Substitutions in a minibinder against a Streptomyces ESX-1 secretion-associated protein

The starting design is an 83-residue, three-helix minibinder lying along the helices of its target, an ESX-1 secretion-associated protein from Streptomyces.

Target sequence: MSAQFGVDPETLQDLAGRFDTEAKELGKHIQEFTASSSEVGQAFGLLGACDGALAKYQQLMQHTATALSRLPQVLNSDGSRLRLNAENYKATDQATNHHLQAMTRP

Starting design: NNSEEKYKELIRLDKEIDELLKEPGVEPDIKIVEKFKKALKLVDFDALPSEELAKKLKKKIDKVNDSLDKVKDQIKKYKAILN

The two are predicted to dock like this:
């Protein structure tokens, strides 16, 4: 019924929590990917395969892992914005309540 | 050279991600997720030194892709709330 203002603060905080959970899980999977890709690169090095294919493979894997590691921070930022919106919604409700109380006090 | 082409494409994707990271809002975040999924396809390498290591890497790539799909769904929910 509050369609005019659109959003329940509890819903915003729940979604913010989901962003935090997904950022944590993604970071965990990125770490596992990075370890696996490093293991592969080391296996290539042990075989003495220092040709162009090995060097480019190592660059591809490191570049991808570095880029991926920035995405959890983007998700945390999205969650923080949702929490801020929820807090602003609560502050607006409290300010409105104080104005109503002030109007009824002579 | 297939590896050379993949490396050049990853560099291009990384620069596109850098530009999107400067933009505020949820729409650039969706594009960033899509570009990471493209990058993961480029590092799925057939010519690995052992079959066991190849299987491990593939599983980790699949888990990251599954997480990226969940992230995209969450960003879409955020976008819907802003409307």

Binder helix 1 runs past target Leu60, His63 and Arg70. Helix 2 meets target Phe33, Ala67, Leu68 and Leu71, and the following loop reaches target Phe44 and Tyr57. Helix 3 stretches from target Glu39 across Phe33 and Phe19 to Leu12.

All structures and binding changes here are computed predictions, not observations. Each round modifies the reference, meaning the best design so far, and only predicted improvements are carried forward.

Round 1. Lys60→Arg replaces a binder lysine that rests against target Phe33 and forms a salt bridge with Glu32. The variant's predicted binding is on par with that of the reference. Arginine loses the salt bridge but hydrogen-bonds to target Ser36 and the Glu32 backbone, probably an even trade.

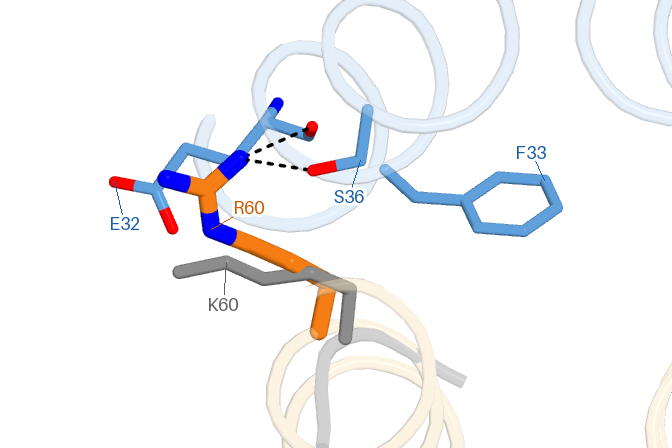
Lys60→Arg beside target Glu32, Phe33 and Ser36, with the old side chain gray, the new one orange and target residues blue. Dashes in these pictures mark polar contacts in a single prediction; the text counts only contacts that most of the models share.

Round 2. Phe36→Tyr adds a hydroxyl to the helix 2 ring that sits on target Ala67, Leu68 and Leu71. Predicted affinity stays level. The ring keeps these partners and the hydroxyl bonds to the target's Ala67 backbone, which may only repay the cost of taking it out of water.

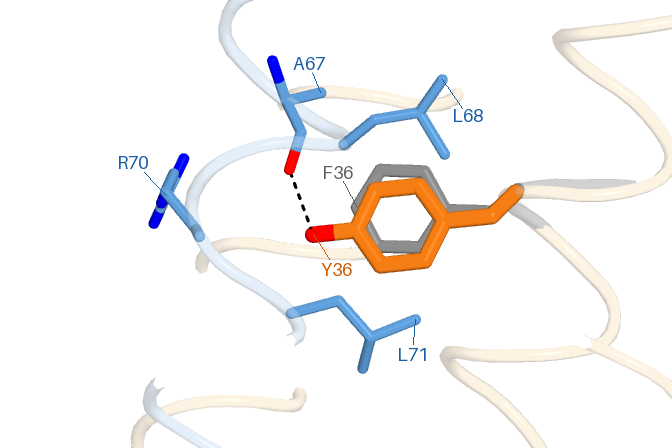
Phe36→Tyr with target Ala67, Leu68, Arg70 and Leu71.

Round 3. Ile61→Thr alters a helix 3 residue touching target Phe33. In the modelled complex, the variant binds about as favorably as the reference. Threonine, also β-branched, still reaches the ring, so a smaller side chain apparently suffices.

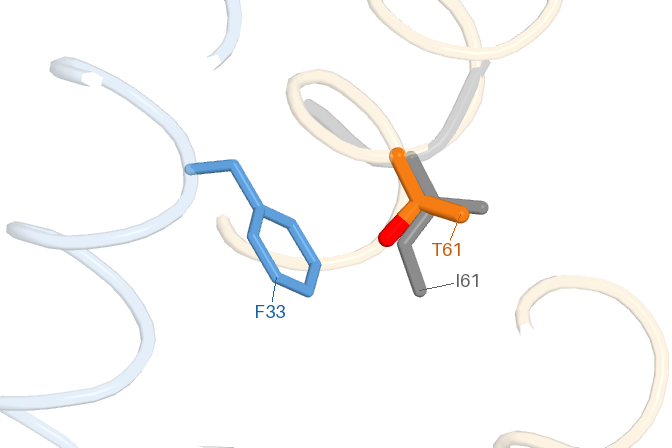
Ile61→Thr beside target Phe33.

Round 4. Ile17→Phe and Phe36→Asn come together. Binder Ile17 has no consistent target partner, while Phe36 covers target Ala67, Leu68 and Leu71. Predicted binding is severely impaired, and the variant cannot be placed reliably on the target. Asparagine may suit that nonpolar patch poorly, or the new ring at 17 may crowd the binder's helices; the pair cannot be separated.

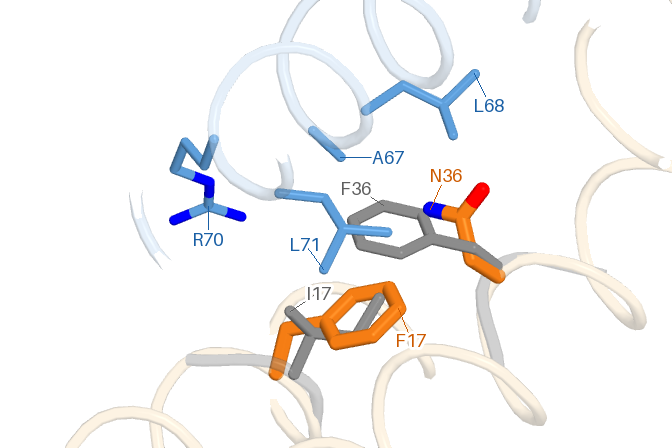
Ile17→Phe and Phe36→Asn laid onto the reference pose, with target Ala67, Leu68, Arg70 and Leu71.

Round 5. Tyr7→Val removes a helix 1 ring that leans on target Leu60. Predicted binding after the substitution is essentially unchanged. Valine touches target Lys56, Tyr57 and Leu60, suggesting that the ring is dispensable.

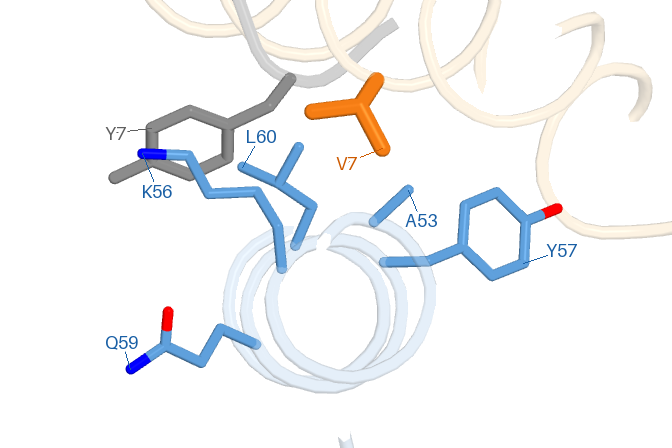
Tyr7→Val with target Lys56, Tyr57, Gln59 and Leu60.

Round 6. Leu10→Thr, a turn further along, changes another contact with target Leu60. Computed binding is comparable to that of the reference. Threonine keeps the contact, though binder Tyr7 loses its own, so this patch seems undemanding.

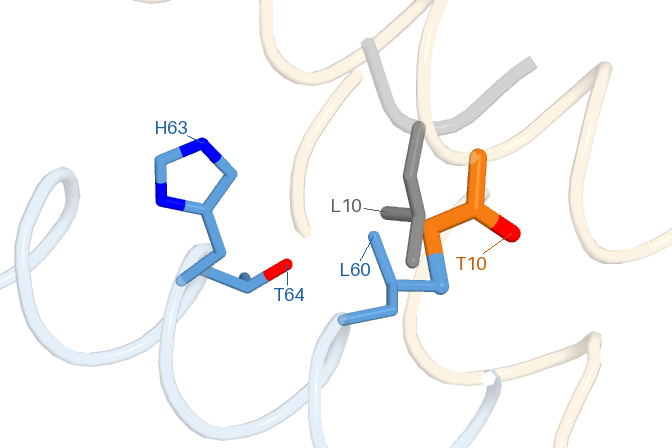
Leu10→Thr with target Leu60, His63 and Thr64.

Round 7. Pro49→Tyr replaces the loop proline nestled against target Ala43 and Phe44. Predicted affinity falls. Tyrosine reaches target Phe44, Leu47 and Leu54, while binder Phe45 and Leu48 lose contacts. Those same losses accompany the neutral rounds 1 and 6, so the likelier cost is giving up proline's compact shape and backbone rigidity.

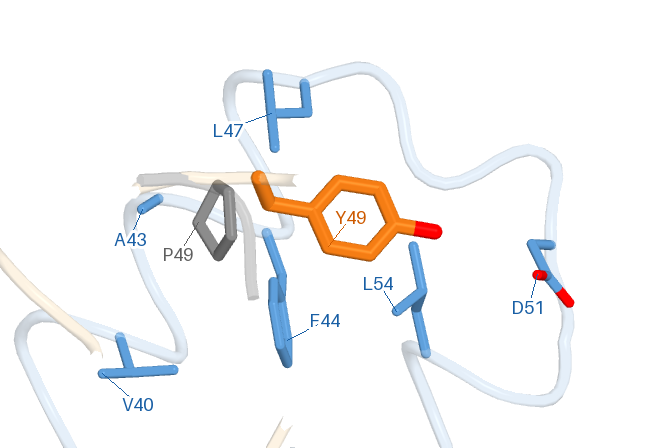
Pro49→Tyr with target Ala43, Phe44, Leu47 and Leu54.

Round 8. Val26→Asp is paired with Ile75→Met. In helix 2, Val26 grazes target Arg81; in helix 3, Ile75 lies against target Phe19. The modelled variant binds less favorably than the reference. Methionine retains the ring contact, while aspartate forms a salt bridge with target Arg81 but also approaches target Asp78. Charge repulsion or methionine's flexibility could be responsible.

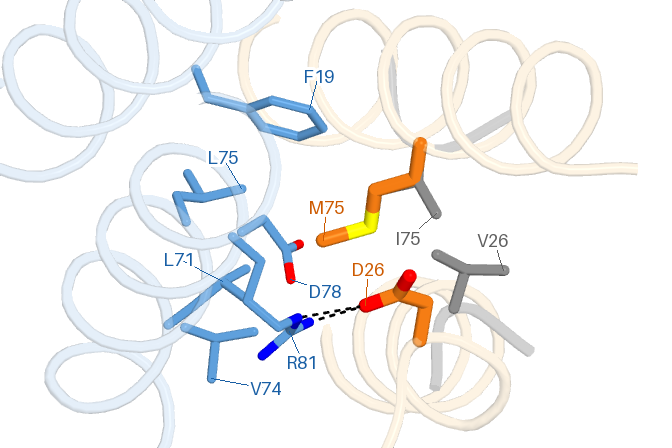
Val26→Asp and Ile75→Met with target Phe19, Asp78 and Arg81.

Round 9. Ile75→Leu accompanies Tyr78→Met. Both original residues touch target Phe19, and the tyrosine also meets target Asp78 and Leu82 and hydrogen-bonds to Arg81. Predicted binding improves, and this variant becomes the reference. Leucine stays on target Phe19, and methionine keeps all of tyrosine's neighbors without the hydrogen bond. The two aliphatic chains may fit better around the target's ring, but neither can take the credit alone.

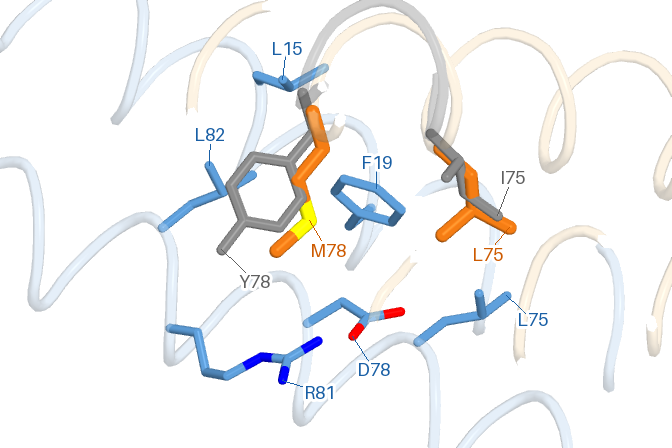
Ile75→Leu and Tyr78→Met with target Phe19, Asp78, Arg81 and Leu82.

Round 10. Asp14→Asn and Lys60→Met neutralize two binder charges. The aspartate hydrogen-bonds to target His63, and the lysine pairs with target Glu32. Binding after these substitutions is predicted to be reduced. Asparagine bonds to target Thr64 and the Leu60 backbone instead, while methionine stays against target Glu32 and Phe33 with no salt bridge. Unlike arginine in round 1, it offers no compensating hydrogen bonds, a plausible cost, though the change at 14 may also contribute.

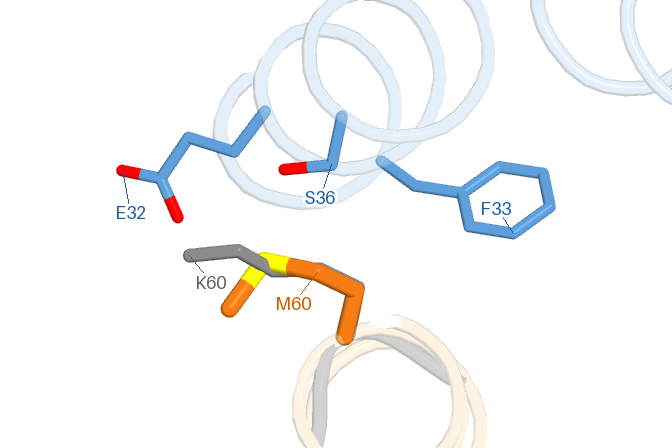
Lys60→Met with target Glu32, Phe33 and Ser36.

Round 11. Phe36→Leu revisits the residue covering target Ala67, Leu68 and Leu71. Predicted binding is stronger than that of the reference, and this variant takes its place. Leucine keeps the same partners. In helix 1, binder Tyr7 and Ile11 now touch target His63, and binder Asp14 leaves that histidine for a salt bridge with target Arg70. A smaller hydrophobic side chain seems to let the neighboring helix settle better.

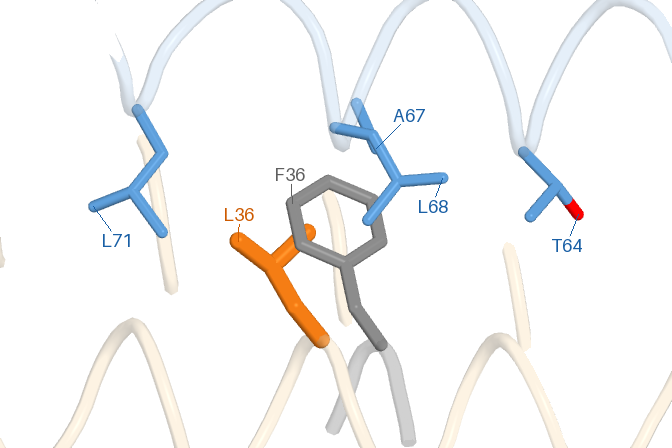
Phe36→Leu with target Thr64, Ala67, Leu68 and Leu71.

Round 12. Asp18→Tyr replaces a helix 1 residue salt-bridged to target Arg70. Expected affinity holds level. Tyrosine only brushes the arginine, but the bridge may be expendable because binder Asp14 also supplies one.

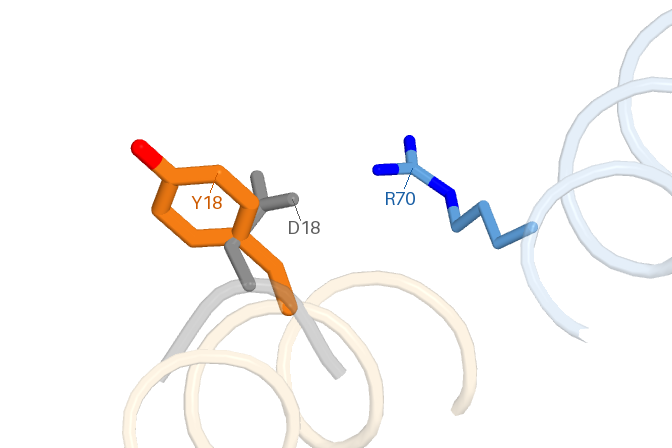
Asp18→Tyr beside target Arg70.

Round 13. Leu21→Arg comes with Val43→Ile. Binder Leu21 lies along target Arg70, and Val43 sits among target Phe33, Leu60, Met61 and Thr64. In the model, the variant binds far less favorably. The binder shifts, leaving isoleucine against target Tyr57 and arginine skimming target Ala67 and Arg70, and the Asp14 salt bridge is lost. Repulsion between arginines, an overfilled valine site, or both could explain this.

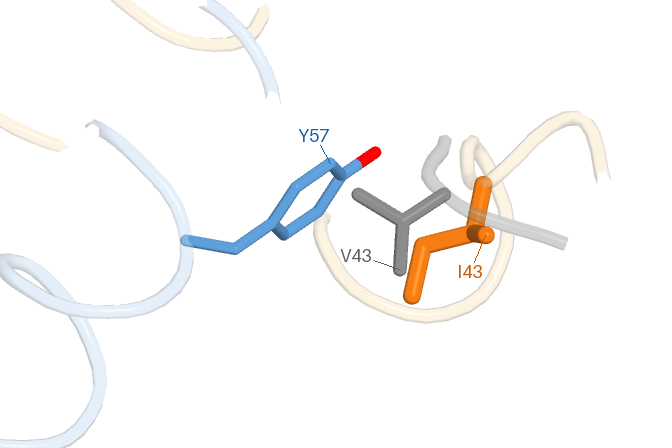
Val43→Ile beside target Tyr57, with the reference binder laid onto the new pose.

Round 14. Lys56→Arg changes the helix 3 partner of target Glu39. Predicted binding is unchanged. The salt bridge persists, so either positive side chain appears to serve.

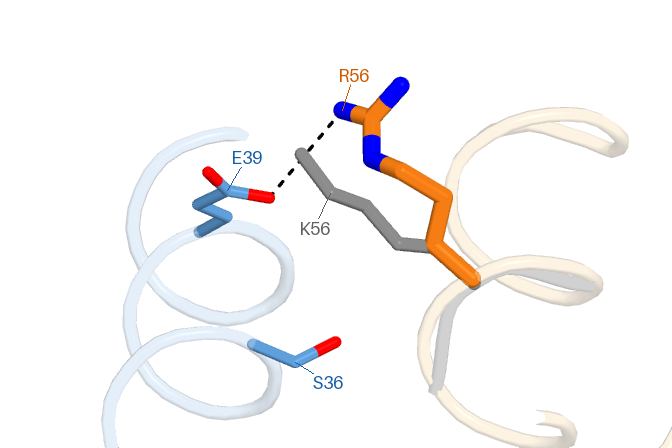
Lys56→Arg with target Ser36 and Glu39.

Round 15. Gln74→Leu alters a helix 3 residue lying against target Arg18 and Phe19. Computed binding after the substitution is about the same. Leucine keeps both and adds target Glu22, but a site flanked by charges may offer little reward for hydrophobicity.

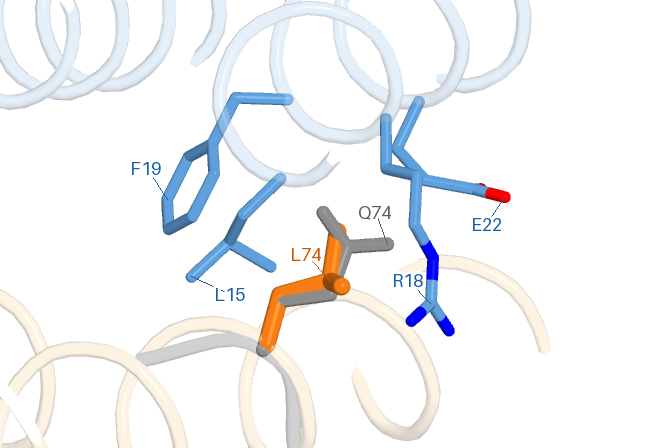
Gln74→Leu with target Arg18, Phe19 and Glu22.

Round 16. Lys6→Arg modifies a helix 1 residue resting on target Leu60. The variant's predicted binding matches that of the reference. Arginine makes only glancing contact, and binder Tyr7 and Val43 also lose touch with that leucine. The contacts do not explain why this costs so little.

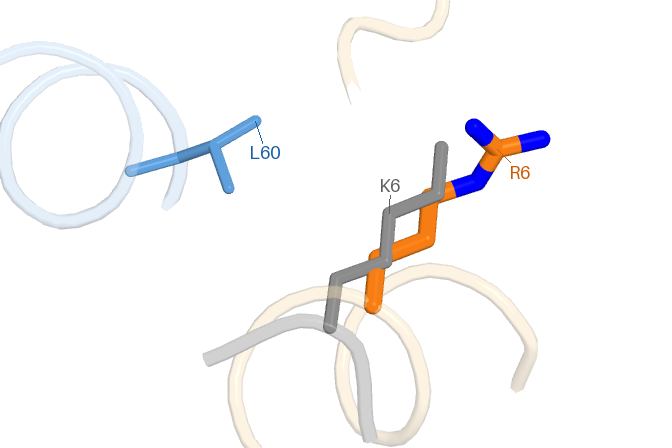
Lys6→Arg beside target Leu60.

Round 17. Asp29→Glu is combined with Leu82→Phe. Binder Asp29 touches target Val74 near Asp78, and binder Leu82, at the end of helix 3, grazes target Asn85. Predicted affinity stays level. Glutamate preserves both the contact and the like-charge pairing, while phenylalanine reaches target Ala3 and Leu82, perhaps too peripherally to matter.

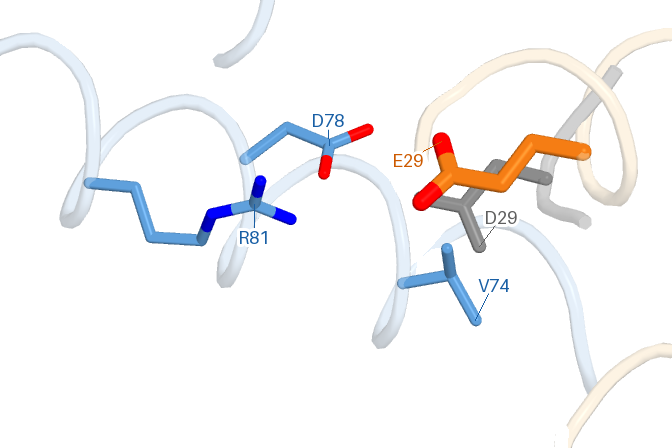
Asp29→Glu with target Val74, Asp78 and Arg81.

Round 18. Tyr7→Gln comes with Ala80→Val. The tyrosine now touches target Gln59, Leu60 and His63, whereas the alanine has no lasting partner. The modelled variant binds about as favorably as the reference. Glutamine keeps target Gln59 and Leu60, and valine stays clear of the interface. As in round 5, the ring seems unnecessary.

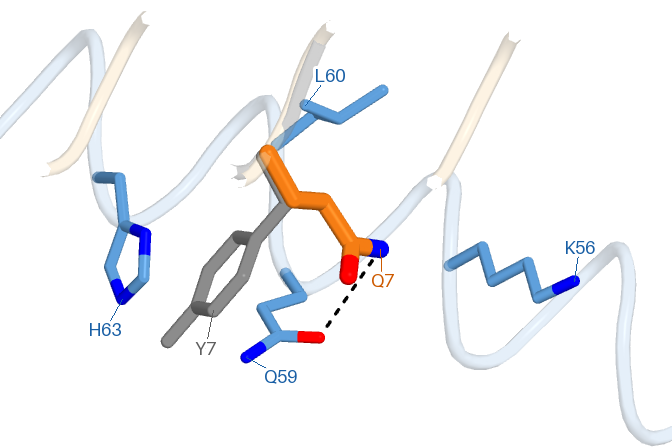
Tyr7→Gln with target Lys56, Gln59, Leu60 and His63.

The best design is the round 11 variant, carrying Phe36→Leu, Ile75→Leu and Tyr78→Met. Its interface is modelled with confidence, and its predicted binding is far better than that of the starting design.

Final design: NNSEEKYKELIRLDKEIDELLKEPGVEPDIKIVEKLKKALKLVDFDALPSEELAKKLKKKIDKVNDSLDKVKDQLKKMKAILN

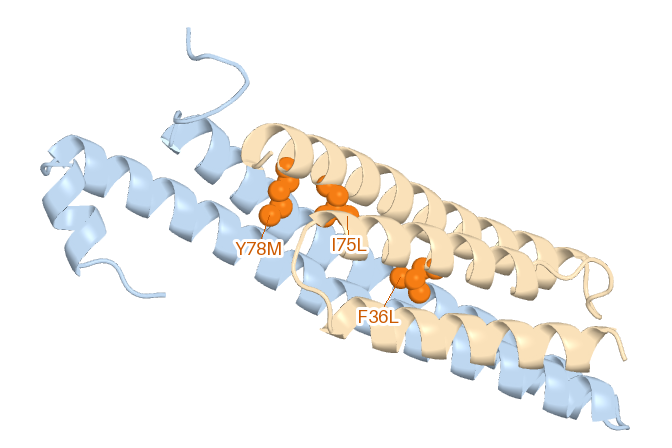
The final complex, with the target pale blue, the binder pale orange and side chains that differ from the start as orange spheres.

For this target, the predictions favor well-fitted aliphatic side chains at two sites. Binder position 36, facing target Ala67, Leu68 and Leu71, does better with leucine than with an aromatic ring. Around target Phe19, leucine at binder 75 and methionine at 78 are favored as a pair. Between these sites and the loop, binder Val43, Leu57 and Ile61 gather around target Phe33, and proline is preferred to tyrosine at binder 49.

Among the polar contacts, the models support lysine or arginine at binder 56 and 60, opposite target Glu39 and Glu32, and retaining an acid near target Arg70. Binder positions 6, 7, 10, 18, 61 and 74 tolerate the alternatives tried, without predicted gain.

The features to avoid all come from paired substitutions, so each is only a suspect: asparagine at binder 36 with phenylalanine at 17, arginine at 21 with extra bulk at 43, an acid at 26 with methionine at 75, and neutralizing both 14 and 60. Overall, the predictions favor fit over size, and an added hydrogen bond or salt bridge does not by itself improve modelled binding.